# Fitting a helical minibinder to a KOW domain

How can a small helical protein grip a surface made mostly of strands and loops? This site on a KOW domain-containing protein from Caudoviricetes mixes aromatic rings, polar groups and positive charges, and a binder must accommodate them all at once.

Target sequence: MTKFKTGDRVVVARGSNAKLGCKGEVTHYGSVQGTVFVLLDGDTPNNLRWFYEESLDLLVDTPETAPFNLCPKQLAVLEAATELSEARIKFEKALDALNNKQ

Starting binder, 66 residues: SSARALAILRIIARAAADGGMSKRQFRRAYRLFKRLFPNEDRYILELKGMARTFYDVPDMDALPDD

Structure prediction before any mutation:
């Protein structure tokens, strides 16, 4: 019984590797039981990474929270809103650092 | 044999994942594995995937000899 299937979105949630926090897509299982190959975001398809299942959590970006009727432009707006939120957090963090370091 | 190769693959996988194997040691293990099991293409690809995960080596075959 496998924890993941091909196409699942995952995040590297555990382990002592440098990829902690990285997201990707499950491609296939390895020959060692409980191991899986993942195409991490930003990697080329020929450079799959190997993980134990236990290192990964299913990334809960459920279909019911991403309506099936979203057109490409609506998806682009959602992606832009995410980027704006991340930029705002980064700005606030930098502002906090400035106020503490004066 | 394939069973022996898989057993060695499991040992390498555990040692690398537990932090008990340096990049240099892994590279030596990889080269030895290829010499002992040159026809185990799938397992060799798995070792290359481990190298990417644990050591950020995109292609073990591109590394120079020590």
């Amino acid at each position: 019984m496998t924890k993941f299937k091909t196409g699942d979105r995952v995040v590297v949630a555990r382990g002592s590797n440098a990829k902690l926090g990285c997201k990707g897509e499950v491609t296939h299982y390895g020959s060692v039981q409980g191991t899986v190959f993942v195409l991490l975001d930003g990697d080329t398809p020929n450079n799959l990474r190997w993980f134990y299942e236990e290192s990964l959590d299913l990334l809960v970006d459920t279909p019911e929270t991403a309506p099936f009727n979203l057109c490409p432009k609506q998806l682009a707006v959602l992606e832009a809103a995410t980027e704006l939120s991340e930029a705002r957090i980064k700005f606030e963090k930098a502002l906090d650092a400035l106020n503490n370091k004066q | 044999s394939s069973a022996r190769a898989l057993a060695i693959l499991r040992i390498i996988a555990r040692a690398a994942a537990d932090g008990g194997m340096s990049k240099r040691q892994f590279r030596r293990a990889y080269r030895l594995f290829k010499r002992l099991f040159p026809n185990e293409d799938r397992y060799i690809l798995e070792l290359k995937g481990m190298a990417r995960t644990f050591y950020d080596v995109p292609d073990m075959d591109a590394l120079p000899d020590d």

Every structure and outcome here is computed, so experiments might show different effects on binding.

The starting binder lays helices 1 and 3 against the target. Each variant is made from the reference, the best design so far, and ranked against it.

## Y43P and D56E

Problem: What follows from a proline in binder helix 3 and a longer acid in the loop beyond it?

Solution: The variant ranks far lower, and no reliable pose emerges. In the reference, binder Tyr43 rests on target Ser31, while binder Asp56 forms salt bridges with target Lys19 and Arg49. Proline may distort the helix, though the two mutations cannot be judged separately.

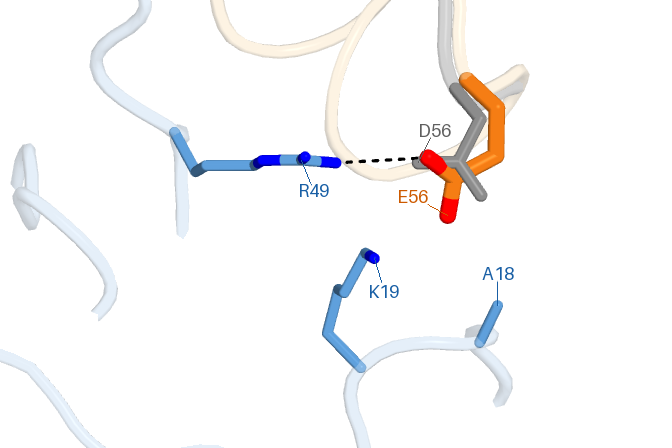
D56E near target Ala18, Lys19 and Arg49, with the old side chain gray, the new one orange and target residues blue. These views use one predicted model apiece and draw its polar contacts as dashes; the discussion ignores those that don't recur across predictions.

## M50K and R52M

Problem: How does helix 3 fare when one position gains a positive charge and another loses one?

Solution: It ranks far lower, with its placement uncertain. Binder Met50 lies against target Trp50. Binder Arg52 hydrogen-bonds to target Asn47 and the backbones of Asn46 and Leu48. Methionine cannot donate those bonds, and lysine may be too polar for the old Met50 contact.

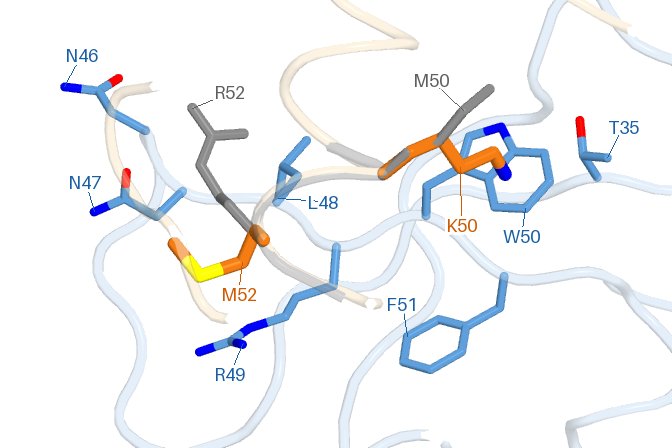
R52M and M50K, laid onto the reference pose, near target Asn46 through Phe51.

## R14Q, E46D and R52G

Problem: What happens when three interface side chains become shorter?

Solution: This variant ranks lower and lacks a dependable pose. Binder Arg14 normally leans on target Tyr52, and binder Glu46 hydrogen-bonds to target Ser31. Glycine removes the entire Arg52 side chain and tends to loosen helices, making it a plausible but unproven cause.

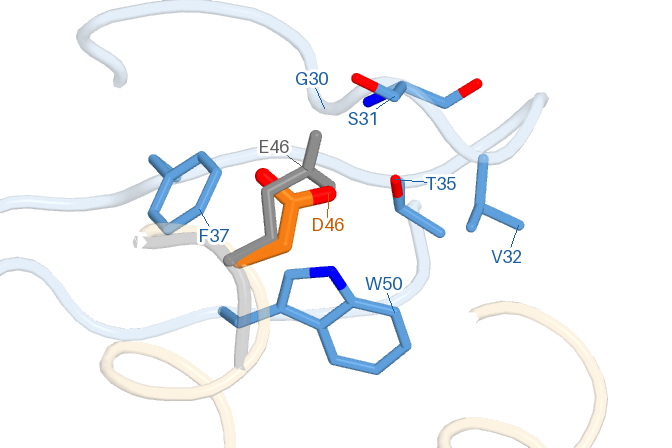
E46D, laid onto the reference pose, near target Gly30, Ser31, Val32, Phe37 and Trp50.

## L6I and R52I

Problem: How does isoleucine serve in each of the contacting helices?

Solution: The pair ranks far lower, and the model cannot settle on a complex. Binder Leu6 touches target Ser31, a contact that a differently branched side chain might alter. Isoleucine at binder position 52 also has no polar tip for the target's Asn46 to Leu48 loop.

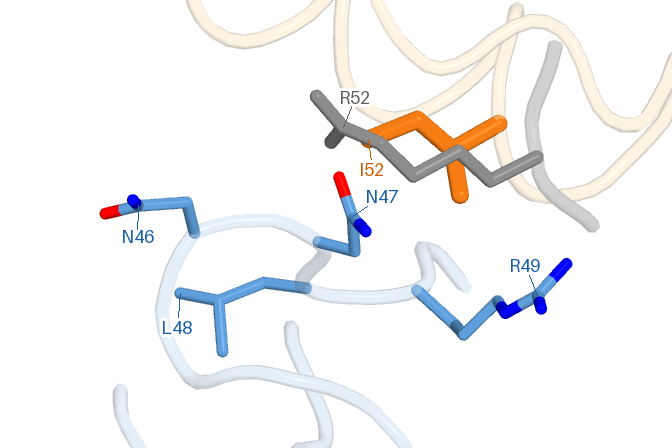
R52I beside target Asn46, Asn47, Leu48 and Arg49.

## L6I and A13I

Problem: What do two isoleucines do within helix 1?

Solution: The ranking falls far lower, without a trustworthy pose. Besides the change at binder Leu6, by target Ser31, a branched side chain replaces the methyl of binder Ala13, which already reaches target Trp50. Crowding there is a reasonable inference, although L6I may contribute.

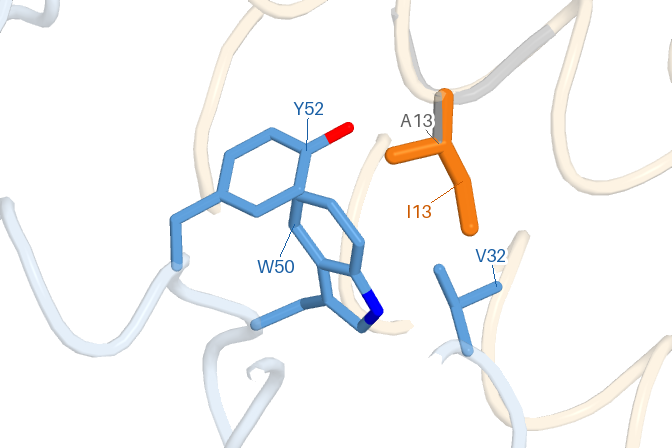
A13I, laid onto the reference pose, near target Val32, Trp50 and Tyr52.

## L6Y and G49Q

Problem: What is the effect of enlarging binder positions 6 and 49?

Solution: The result ranks far lower, and its docking is unresolved. Binder Gly49 makes a backbone-to-backbone hydrogen bond with target Trp50, a close approach that glutamine could obstruct. Tyrosine simultaneously adds bulk where binder Leu6 meets target Ser31.

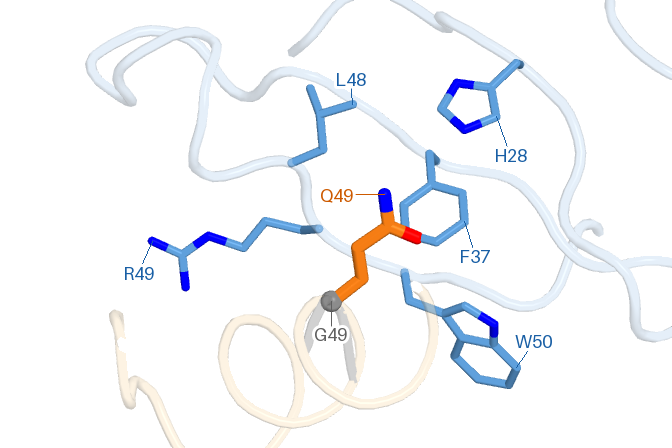
G49Q, laid onto the reference pose, near target Phe37, Leu48, Arg49 and Trp50.

## R10I, R52I and T53F

Problem: Can hydrophobic side chains take over from three polar ones?

Solution: They rank far lower, yielding no credible pose. Binder Arg10 lies on target Val32, Arg52 bonds to the target's Asn46 to Leu48 loop, and Thr53 hydrogen-bonds to the backbone of target Trp50. The replacements offer no side-chain hydrogen bonds, which may outweigh any extra packing.

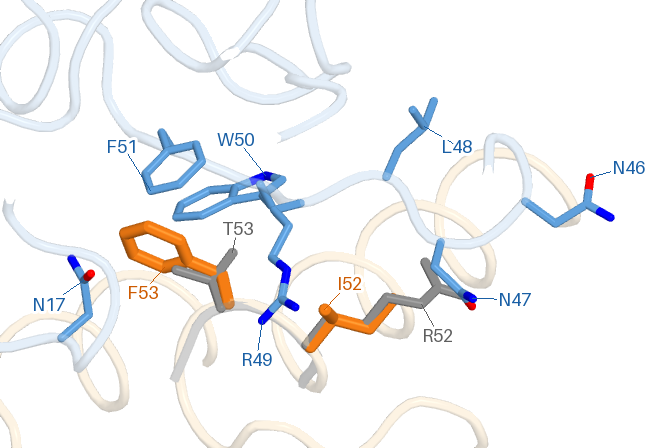
T53F and R52I, laid onto the reference pose, near target Asn17 and Asn46 through Phe51.

## L45N

Problem: What does a small amide do in place of this helix 3 leucine?

Solution: The ranking is essentially unchanged, and the reference stays. Binder Leu45 only grazes target Phe37, as does asparagine. The interface seems to ask little of this position.

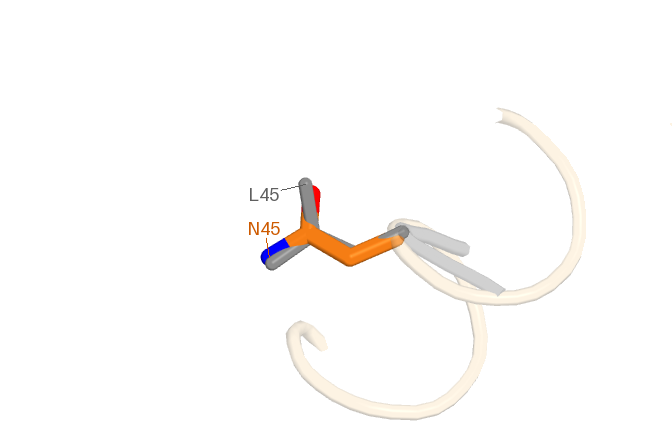
L45N, with no target residue close enough to be drawn.

## R10D and A13Y

Problem: How does helix 1 respond to a charge reversal and an aromatic ring?

Solution: The variant ranks far lower and cannot be placed with confidence. Aspartate lacks the long hydrocarbon stretch that binder Arg10 can lay on target Val32. Tyrosine may also overfill the space between binder position 13 and target Trp50.

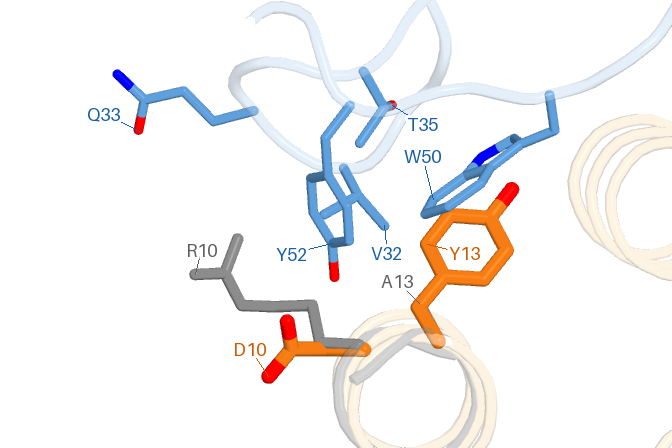
A13Y and R10D, laid onto the reference pose, near target Val32, Trp50 and Tyr52.

## L6V and R10K

Problem: What comes of a shorter hydrophobe and a different base in helix 1?

Solution: This pair ranks higher and becomes the reference. Binder Lys10 keeps the contact with target Val32, while Val6 gives up target Ser31 and just brushes Val32. The pose shifts: binder Glu46 gains a hydrogen bond to the target's Val32 backbone and packs against Trp50, while binder Thr53 leaves target Asn17. This reseating may explain the gain, but neither mutation is isolated.

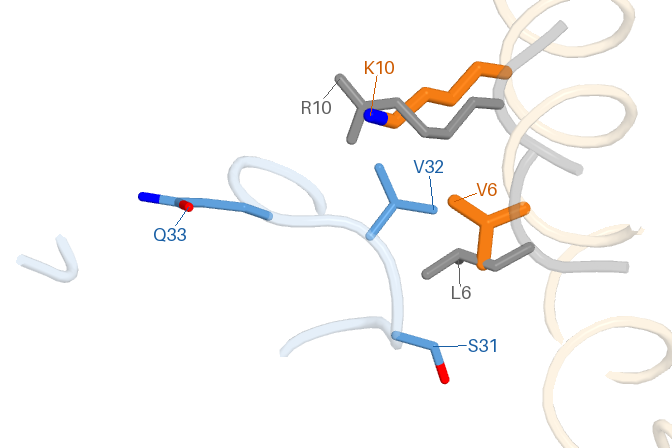
R10K and L6V beside target Ser31, Val32 and Gln33.

## A13L, G49A and F54M

Problem: What happens when three binder residues around target Trp50 change together?

Solution: Far lower is where this variant ranks, again with no secure pose. Binder Ala13 and Phe54 both touch that tryptophan, and Gly49 bonds to its backbone. Added bulk at positions 13 and 49 could push the helices away, while methionine sacrifices the flat aromatic face at 54.

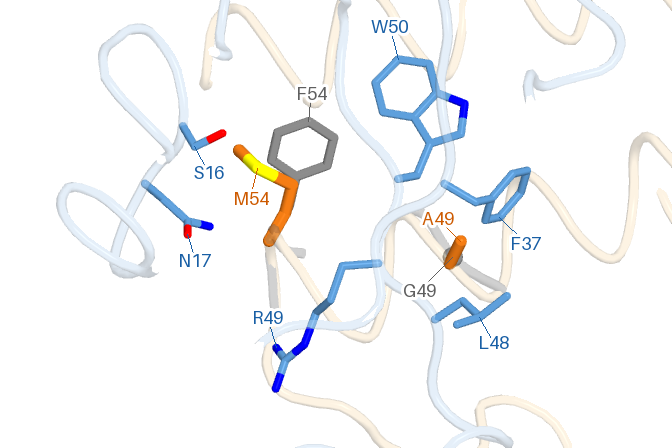
F54M and G49A, laid onto the reference pose, near target Asn17, Phe37, Arg49 and Trp50.

## E46D

Problem: What does shortening this helix 3 acid do on its own?

Solution: It ranks higher, and Asp46 is carried forward. Like glutamate, it packs against target Gly30, Ser31, Phe37 and Trp50 and bonds to the Ser31 backbone. It trades hydrogen bonds with target Trp50 and the Val32 backbone for one with the Ser31 side chain.

Elsewhere, the backbones of binder Arg14, Ala17 and Arg42 gain bonds to target Tyr52, Ser16 and Ser31, respectively, although binder Arg52 stops packing on target Arg49. The shorter acid may let the helices settle closer. Its earlier poor showing with R14Q and R52G therefore probably reflects those companions.

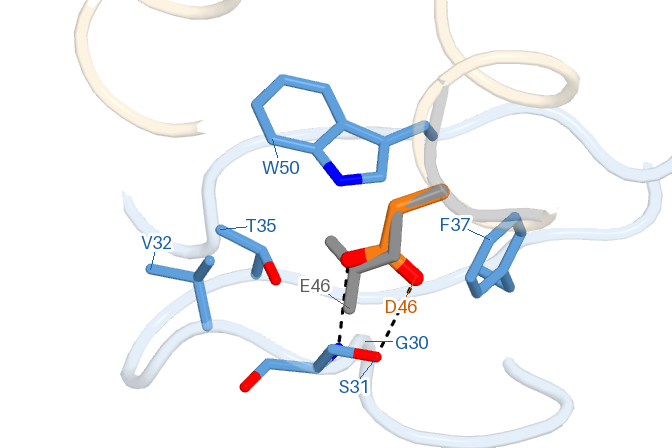
E46D, with the old binder laid onto the new pose, near target Gly30, Ser31, Val32, Phe37 and Trp50.

## V6L, A13G and L45N

Problem: How does restoring binder Leu6 combine with glycine at 13 and asparagine at 45?

Solution: The combination ranks higher, and all three mutations enter the reference. Their own contacts are faint: Leu6, replacing a valine with no lasting contact, skims target Ser31 and Val32, and Asn45 still grazes target Phe37. Gly13 only brushes target Trp50 and Tyr52, where alanine pressed on Trp50.

Binder Arg52 regains its packing on target Arg49 and its bond to the Asn46 backbone, and binder Thr53 packs on target Trp50. Binder Arg42 loses its backbone bond to target Ser31. Removing the methyl at 13 may help helix 3 seat, but the credit cannot be divided.

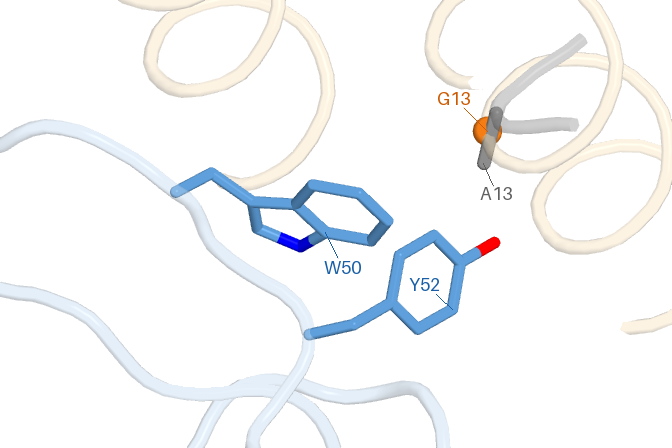
A13G beside target Trp50 and Tyr52.

## R42L and Y43F

Problem: What does making two neighbours in helix 3 less polar achieve?

Solution: The variant ranks about level with the reference, which is retained. Binder position 42 hardly touches target Ser31 with either side chain, and Phe43 rests on it as Tyr43 does, so the hydroxyl appears dispensable. Binder Thr53 loses its packing on target Trp50 without evident cost.

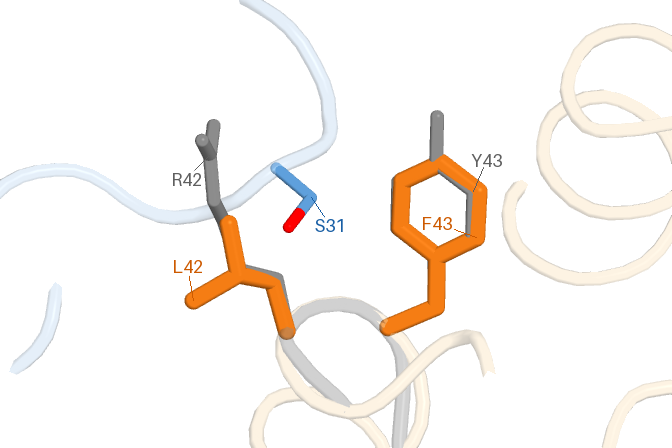
Y43F and R42L, with the old binder laid onto the new pose, beside target Ser31.

## G13A, G20S and R42L

Problem: What follows when two binder glycines acquire side chains and Arg42 becomes leucine?

Solution: The design ranks far lower. Binder Ala13 presses on target Trp50 again, while binder Gly49 loses its backbone bond to that residue. Binder Arg52 also loses its bond to target Asn47 and its packing on Arg49.

Binder Leu42 stays marginal and was tolerated alongside Y43F, so suspicion falls on the restored methyl. However, earlier references accommodated Ala13, and Ser20, though it makes no stable target contact, could alter its binder loop.

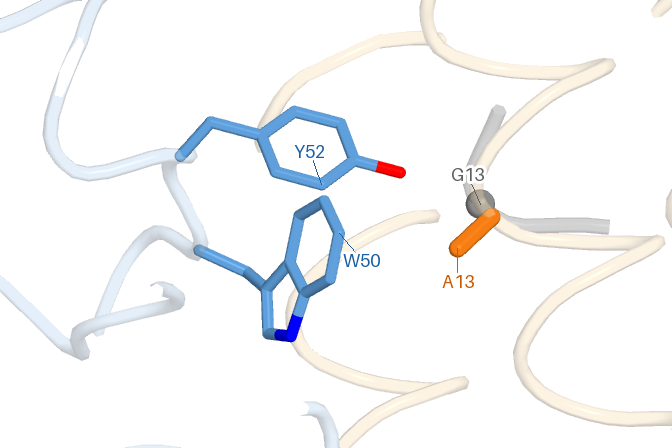
G13A beside target Trp50 and Tyr52.

## Y43E and D56E

Problem: How does glutamate perform at binder positions 43 and 56?

Solution: The pair ranks lower and is not kept. Binder Glu43 still touches target Ser31, and Glu56 preserves the salt bridges to target Lys19 and Arg49. Binder Arg52 loses its packing on target Arg49, but binder Leu6 and Arg42 gain contacts with target Ser31, and binder Ala16 with target Asn17. These mixed changes do not clearly explain the decline.

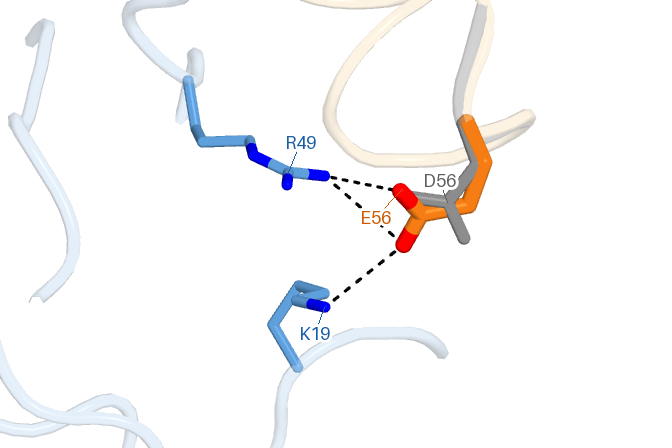
D56E, with the old binder laid onto the new pose, beside target Lys19 and Arg49.

## The resulting design

The best design comes from the V6L, A13G and L45N variant. It ranks far higher than the start and has a confidently predicted interface. Its net mutations are R10K, A13G, L45N and E46D.

Final sequence: SSARALAILKIIGRAAADGGMSKRQFRRAYRLFKRLFPNEDRYINDLKGMARTFYDVPDMDALPDD

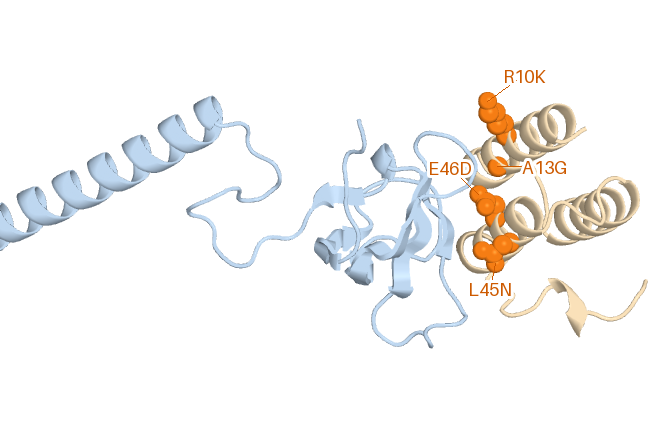
The final complex, with the target pale blue, the binder pale orange and side chains that differ from the start as orange spheres.

## What this target wants

The predictions favor a close fit around target Trp50. Binder Gly49 and Thr53 hydrogen-bond to its backbone, Met50 and Phe54 supply hydrophobic packing, and position 13 does best small, with glycine in the top design.

On one side, they favor a short acid at binder position 46, bonding to target Ser31 and, in the final model, Trp50. Aspartate here is the only improvement traced to a single mutation. On the other side, binder Arg52 donates hydrogen bonds to the target's Asn46 to Leu48 loop, and Asp56 pairs with target Lys19 and Arg49.

In helix 1, binder Leu9 and Lys10 cover target Val32, while Arg14 and Ala17 meet target Tyr52. Either tyrosine or phenylalanine suits binder position 43, and positions 42 and 45 appear permissive.

The predictions disfavor bulk at binder position 13, any side chain at 49, replacement of Arg52, and proline or glutamate at 43 together with D56E. These warnings all come from combined mutations, so each is an inference about the individual position.